# A minibinder against a Gemmataceae CdiI immunity protein

The binder covers a largely helical surface of a CdiI immunity protein domain-containing protein from Gemmataceae. This surface runs from basic residues near the target's N-terminus, across a helix bearing an exposed tryptophan, to a cluster of aspartates. The 64-residue binder meets it with its third helix and with loops near both ends of its chain. All structures here are models, so every effect on binding is a prediction, not a measurement.

Target sequence: MRAKEKYPHLWQFLAGYFHQDFLDDYESPDAAIAAFISEHTPDEIRTVCKELDEVIPLMEQMEDPHKFFSVDLGCEYYTRADGLTEVEWLRHVRKQLGCDQL

Starting binder: PARNREDVRRVPGPGNYDFTPEQVAQMTPEEREAYAFYLEDGLLDKRERRLLYKLIRRFAPYAA

Here is the predicted structure of the unmutated complex.
């Protein structure tokens, strides 16, 4: 099963807000996260949080999660340019979405 | 509107951004054209890419 079929809401968040041109639309990665939050209900955000909680442990077990992150999850933001691994950035996303307060 | 050849970029292949027939029926003609170019070879100008990104945000392909 493809990652976008198993984690459809996380895929939509990543592919839709962190596409190859996302800095034309958003000032920063954090601005794109904020845009997602402003455009979605708490229930929709909770669903992304649930899928993040499934995906982060899977990526922690991968030797090189970059291909899974970019190809399978559709995220075109290159987190390593900002000094973060993909997992480190996803933990930051989880915090920014307020997943522990949902 | 004419395509801007200097702005053309490759977007990831068709398996990453696909929509159901029901979702395609809801697209505007411009959106369908952008989607058709995406499926053909993934080479889209900036306006076409923006239409595609909006479709991705609007329609989760496998949302229940």
């Amino acid at each position: 099963m493809r990652a976008k079929e198993k984690y459809p809401h996380l895929w939509q968040f990543l592919a839709g807000y962190f596409h190859q041109d996302f800095l034309d639309d958003y000032e920063s990665p954090d601005a794109a996260i904020a845009a997602f939050i402003s455009e979605h209900t708490p229930d929709e955000i909770r669903t992304v949080c649930k899928e993040l909680d499934e995906v982060i442990p899977l990526m922690e077990q991968m030797e090189d999660p970059h291909k899974f992150f970019s190809v399978d999850l559709g995220c075109e933001y290159y987190t390593r340019a900002d000094g973060l691994t993909e997992v480190e950035w996803l933990r930051h996303v989880r915090k920014q979405l307020g997943c522990d307060q949902l | 509107p004419a395509r801007n050849r200097e702005d053309v970029r490759r977007v990831p292949g068709p398996g990453n951004y696909d929509f159901t027939p029901e979702q395609v029926a809801q697209m505007t003609p411009e959106e369908r054209e952008a989607y058709a170019f995406y499926l053909e070879d993934g080479l889209l100008d900036k306006r076409e890419r923006r239409l595609l990104y909006k479709l991705i945000r609007r329609f989760a392909p496998y949302a229940a």

Each round makes a replacement in the binder and compares it with the baseline, the best design up to that point.

## The N-terminal loop and the acidic cluster

Round 1 tries Pro12Arg in the binder's N-terminal loop, where the proline only grazes target Glu76. Predicted affinity holds about level, and the baseline stays. The arginine packs against Glu76, forms a salt bridge with it and makes a backbone hydrogen bond to target Gln20. The cost of ordering a flexible side chain may cancel these gains.

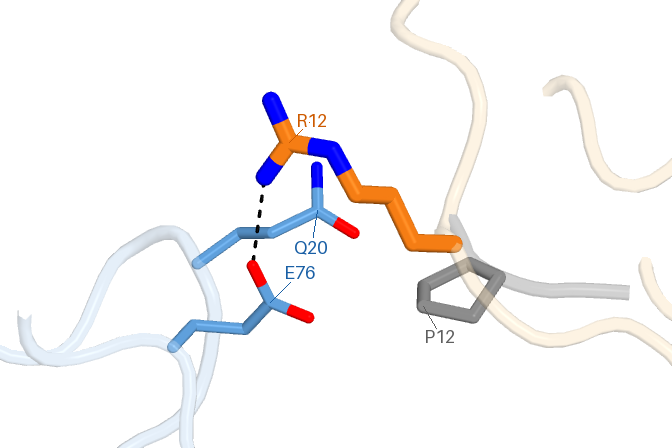
Pro12Arg beside target Gln20 and Glu76, with the old side chain in gray, the new one in orange and target residues in blue. The close-ups each come from a single predicted structure, whose polar contacts are dashed; some don't hold up in repeat predictions, and the text doesn't count them.

Further along the loop, Asp18 forms salt bridges with target Arg2 and Lys4. Round 2 replaces it with glycine (Asp18Gly), and the modelled interface deteriorates. Glycine has no lasting contact with the target, which suggests that the charge pairing matters.

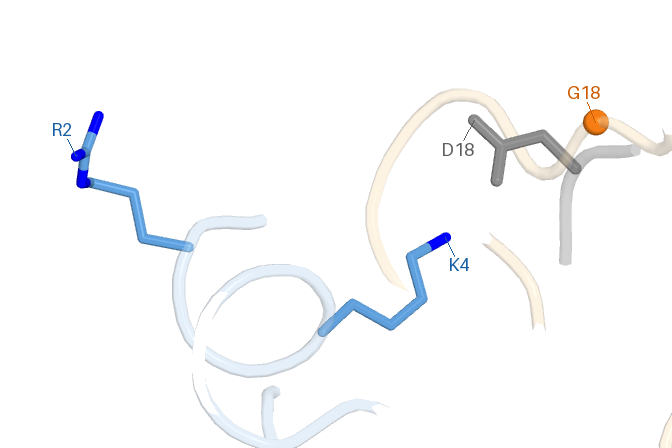
Asp18Gly with target Arg2 and Lys4.

Round 3, Arg49Asn, alters a helix 3 residue that forms a salt bridge with target Asp21. Predicted affinity falls sharply. The variant cannot be placed on the target with confidence, so its contacts are unknown. A short, neutral amide probably lacks the reach and charge to engage the aspartate.

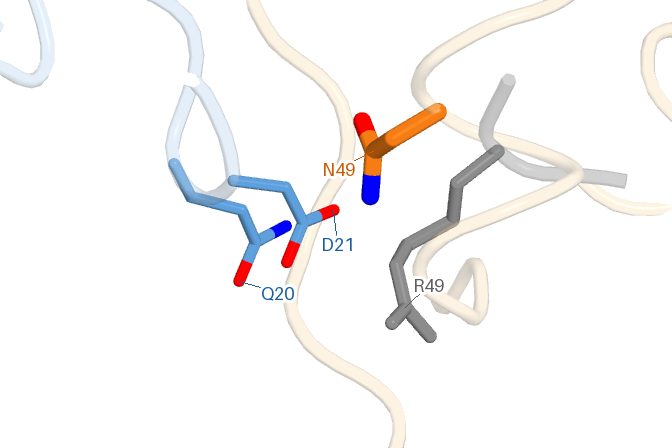
Arg49Asn, overlaid on the baseline's pose, near target Gln20 and Asp21.

In round 4, Asp18Tyr puts an aromatic ring in place of the carboxylate paired with target Arg2 and Lys4. The modelled interface deteriorates. Tyrosine does pack against target Lys4 and Trp11, but that apparently cannot make up for the salt bridges.

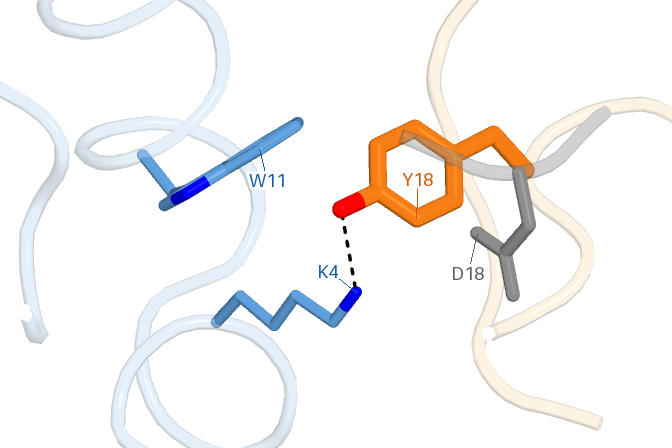
Asp18Tyr near target Lys4 and Trp11, with the old binder overlaid on the new pose.

## Around the target's N-terminus

Tyr62, in the binder's C-terminal loop, rests against target Lys4. Round 5 tests Tyr62Val. Predicted affinity rises, and this design becomes the baseline. Valine merely brushes target Glu5, so its own contacts do not explain the gain. A smaller side chain may let the loop settle more comfortably.

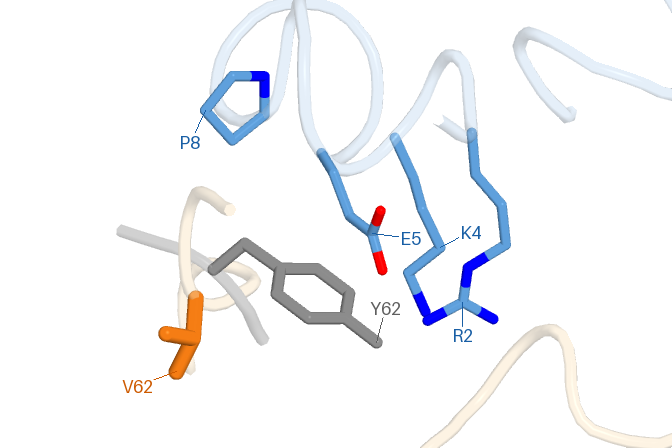
Tyr62Val with target Arg2, Lys4, Glu5 and Pro8.

Round 6 introduces Asp18Ser, a small polar residue in place of the partner of target Arg2 and Lys4. The modelled interface deteriorates badly. Serine holds no steady contact, although binder Asn16 gains a hydrogen bond to target Arg2. The missing charge is again the likely cause, though it does not explain why this loss is so large.

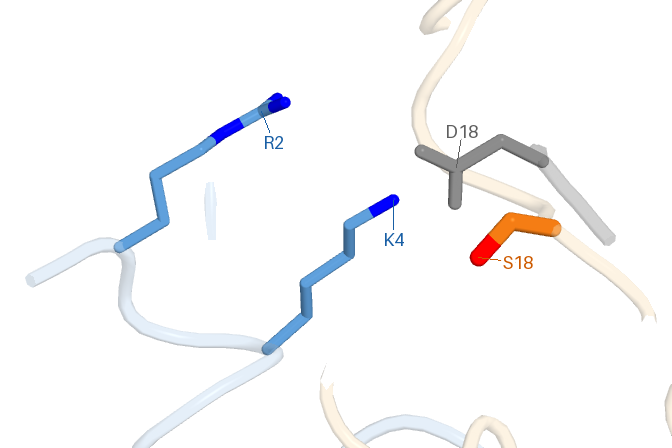
Asp18Ser with target Arg2 and Lys4.

## The aspartate side of the site

Arg50, on helix 3, makes a salt bridge with target Asp25. With Arg50Thr in round 7, predicted affinity falls. Threonine has no consistent partner, and a new hydrogen bond from binder Tyr53 to target Gln20 does not compensate. This acidic patch seems to favor a long, positive side chain.

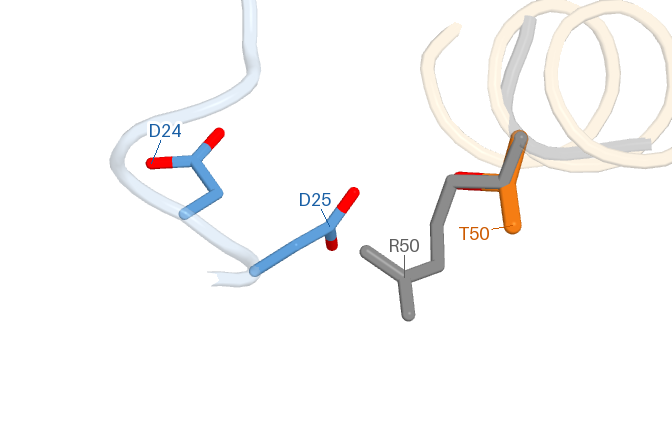
Arg50Thr facing target Asp24 and Asp25.

Round 8 makes Arg9Lys in the N-terminal loop, where the baseline's arginine forms a salt bridge with target Asp21. The modelled interface is essentially unchanged, and Arg9 is kept. Lysine makes the same bridge, so either basic residue appears to serve.

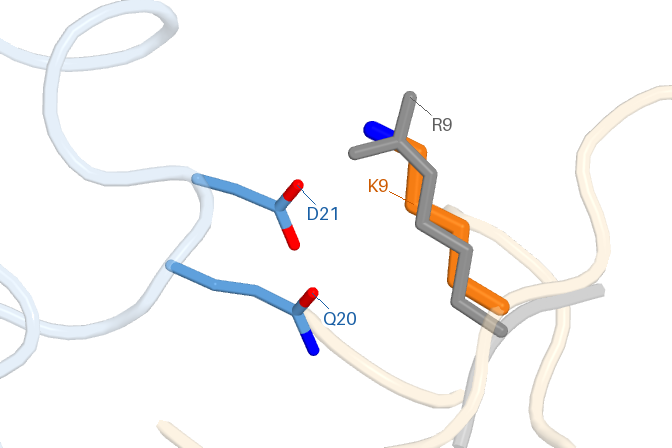
Arg9Lys near target Gln20 and Asp21.

## The end of helix 3

Ala60 lies in the loop after helix 3 and has only glancing contact with target Gln12. Round 9 tries Ala60Arg, and predicted affinity falls. The arginine reaches beyond the main site, hydrogen bonding to the backbone of target Glu39, packing on His40 and forming a salt bridge with Glu44. These contacts do not account for the decline, and show that extra interactions need not make a better design.

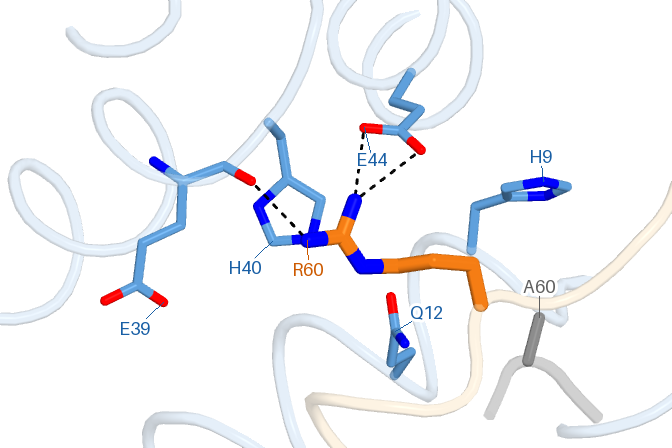
Ala60Arg with target His9, Gln12, Glu39, His40 and Glu44.

Round 10 is Arg57Ala. This helix 3 arginine packs on target Gly16 and Tyr17, hydrogen bonds to the Gly16 backbone and makes a backbone hydrogen bond with target Gln12. The modelled interface deteriorates severely, and no reliable binding position emerges. Glycine leaves the target's backbone accessible, and a long side chain that both packs and donates hydrogen bonds there is probably an anchor.

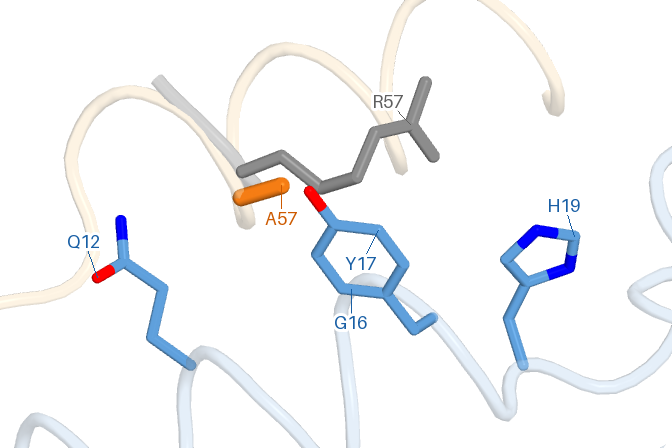
Arg57Ala, overlaid on the baseline's pose, with target Gln12, Gly16, Tyr17 and His19.

Its neighbor Arg58 scarcely reaches target Gln12. Round 11 keeps the charge with Arg58Lys. Predicted affinity falls. Lysine touches Gln12 just as lightly, so the interface contacts offer no explanation.

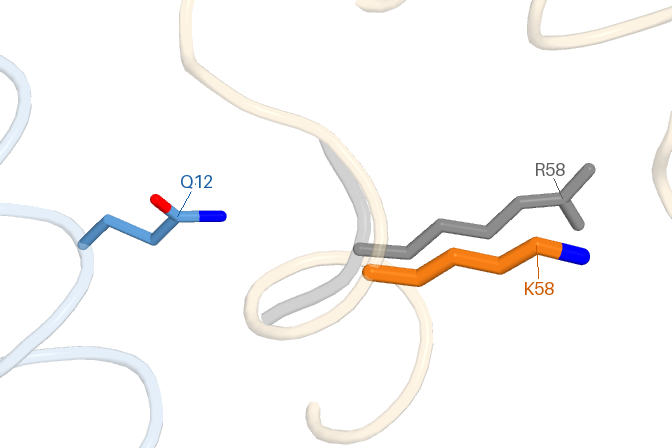
Arg58Lys beside target Gln12.

## The loops before helix 3

Asp45, just ahead of helix 3, has no stable contact with the target. Asp45Leu, in round 12, leaves predicted affinity about where it was, and is not carried forward. Leucine also stays clear of the target, which probably explains the tolerance. Binder Phe59 loses a backbone hydrogen bond to target Gln12 at no evident cost.

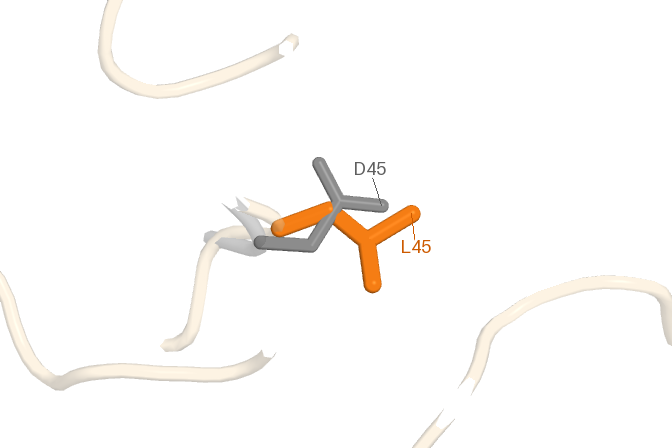
Asp45Leu, with no target residue close enough to be drawn.

Round 13 tests Pro12Phe, on a baseline in which the proline packs against target Glu76. The modelled interface deteriorates markedly. Phenylalanine finds no steady partner, and binder Asp18 loses its salt bridge to target Lys4. Since arginine was tolerated, proline itself seems dispensable. A bulky nonpolar ring may suit this polar spot poorly and unsettle the loop.

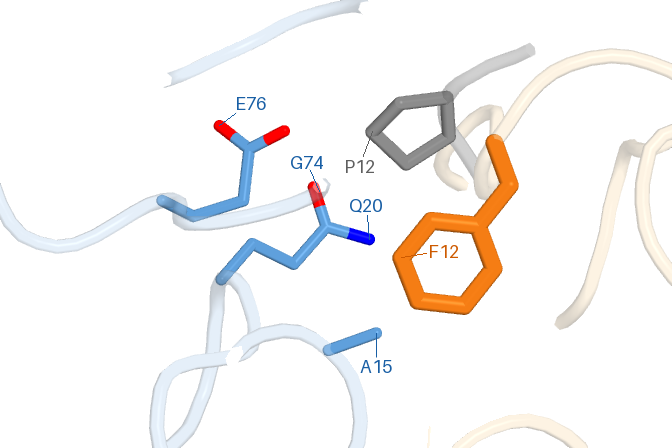
Pro12Phe with target Ala15, Gln20, Gly74 and Glu76.

Asp18Ala, in round 14, trims the side chain that pairs with target Arg2 and Lys4 to a methyl group. Predicted affinity falls. Alanine only skims Lys4. Glycine, tyrosine, serine and alanine all lack a negative charge, which is the simplest reading of their shared decline.

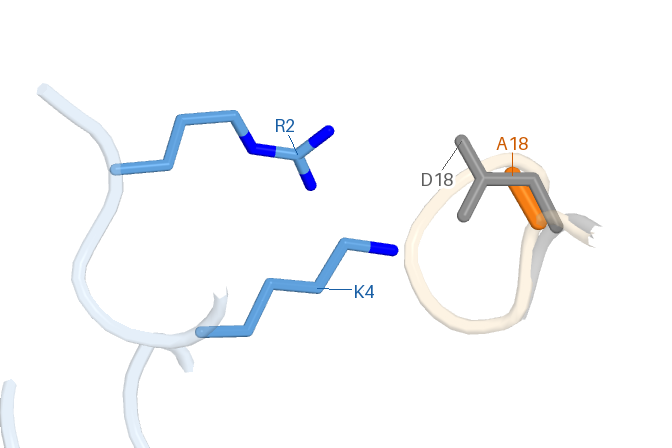
Asp18Ala with target Arg2 and Lys4.

## Around target Gln12 and Gly16

Round 15 applies Arg58Leu to the arginine that lightly touches target Gln12. The modelled interface deteriorates. Leucine keeps the same faint contact, leaving the result unexplained. As lysine also did worse, arginine may have a role within the binder that charge alone cannot fill.

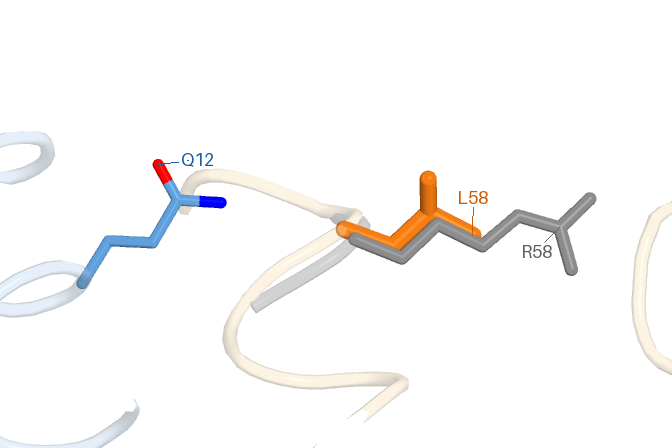
Arg58Leu beside target Gln12.

In round 16, Arg57Pro replaces the residue that engages target Gln12, Gly16 and Tyr17. Predicted affinity falls steeply, and the variant's placement is uncertain. Like alanine, proline cannot supply the arginine's side-chain hydrogen bond or reach, and it may also distort helix 3.

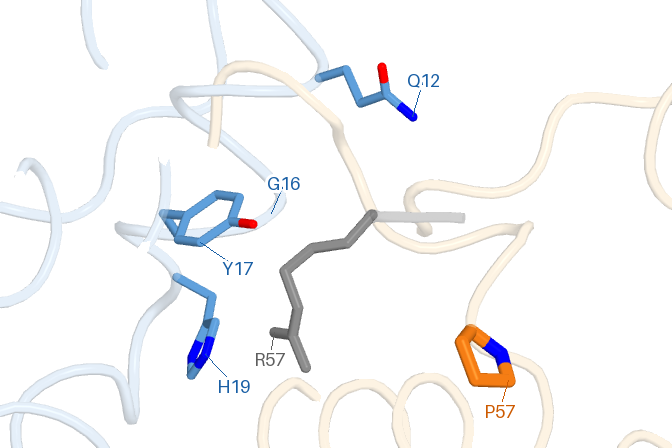
Arg57Pro, overlaid on the baseline's pose, with target Gln12, Gly16, Tyr17 and His19.

Round 17, Arg57Met, offers a long, uncharged side chain where arginine packs on target Gly16 and Tyr17 and bonds to the backbone. The modelled interface deteriorates drastically, again without a trustworthy pose. Methionine has length and suits a helix, so the likely need, shared by all the variants here, is arginine's charged, hydrogen-bonding tip.

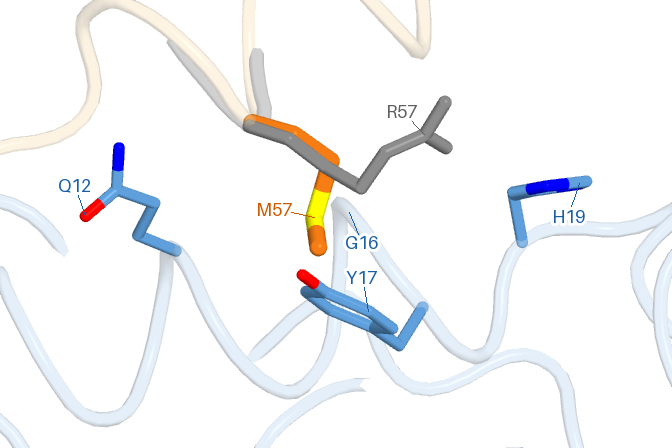
Arg57Met, overlaid on the baseline's pose, with target Gln12, Gly16, Tyr17 and His19.

## The C-terminal loop

Round 18 tries Ala60Leu, enlarging the side chain that grazes target Gln12. Predicted affinity rises, and the replacement joins Val62 in the baseline. Leucine packs against target Pro8 and His9. It probably covers ring surfaces that alanine is too small to reach and that arginine passed by.

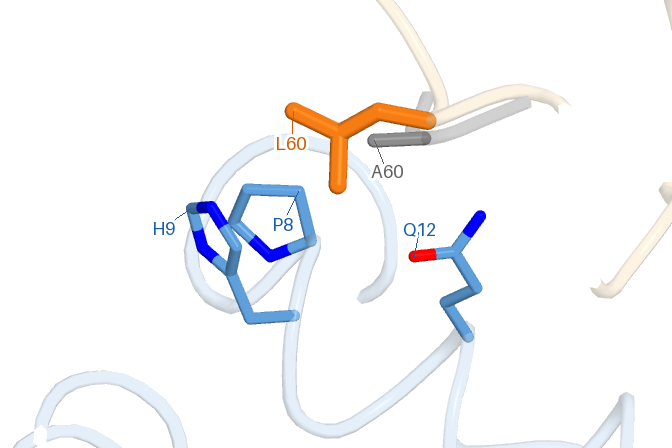
Ala60Leu with target Pro8, His9 and Gln12.

Leu60Asn, in round 19, swaps the leucine resting on target Pro8 and His9 for a polar residue of similar size. The modelled interface deteriorates greatly, so leucine stays. Asparagine hydrogen bonds to His9 but gives up the packing. Binder Pro61 also loses its packing on target Lys4 and Pro8, and binder Asn16 its hydrogen bond to the backbone of target Val71. Nonpolar contact at position 60 seems to help seat the surrounding interface.

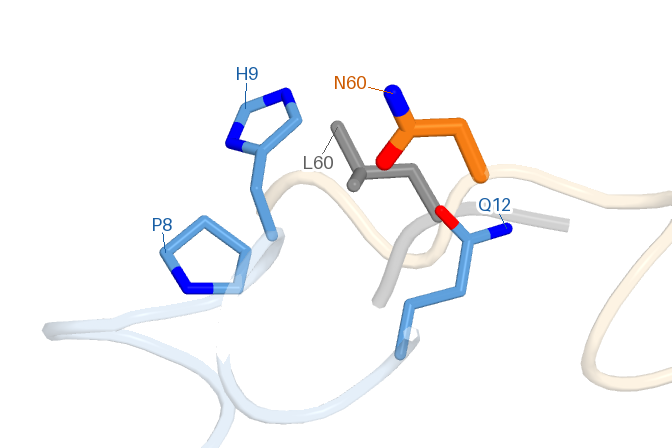
Leu60Asn with target Pro8, His9 and Gln12.

## What this target wants from a binder

The best design carries Tyr62Val and Ala60Leu. Its predicted affinity is far above that of the starting binder, and its interface is modelled with confidence.

Final binder: PARNREDVRRVPGPGNYDFTPEQVAQMTPEEREAYAFYLEDGLLDKRERRLLYKLIRRFLPVAA

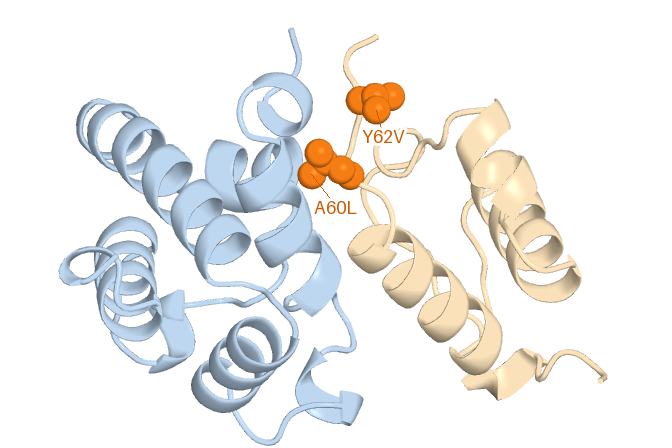
The whole final complex, with the target in pale blue, the binder in pale orange and the side chains that differ from the start as orange spheres.

The predictions favor matching charges on both sides of the site. Binder Asp18 answers target Arg2 and Lys4, while binder Arg49 and Arg50 meet target Asp21 and Asp25. Either arginine or lysine at binder position 9 also pairs with Asp21. In the middle, the models strongly prefer binder Arg57 against target Gly16 and Tyr17. In the C-terminal loop, they favor a nonpolar leucine at position 60, over target Pro8 and His9, and valine rather than tyrosine at 62.

Other binder residues contribute in the models but are untested. Tyr17, Ile56 and Pro61 pack around target Trp11, Tyr53 lies against target His19 and Asp21, and Lys46 pairs with target Asp24.

The predictions argue against removing the charge at binder positions 18, 49, 50 or 57, and against phenylalanine at 12 or arginine or asparagine at 60. They also favor leaving Arg58 alone, despite its slight contact with the target.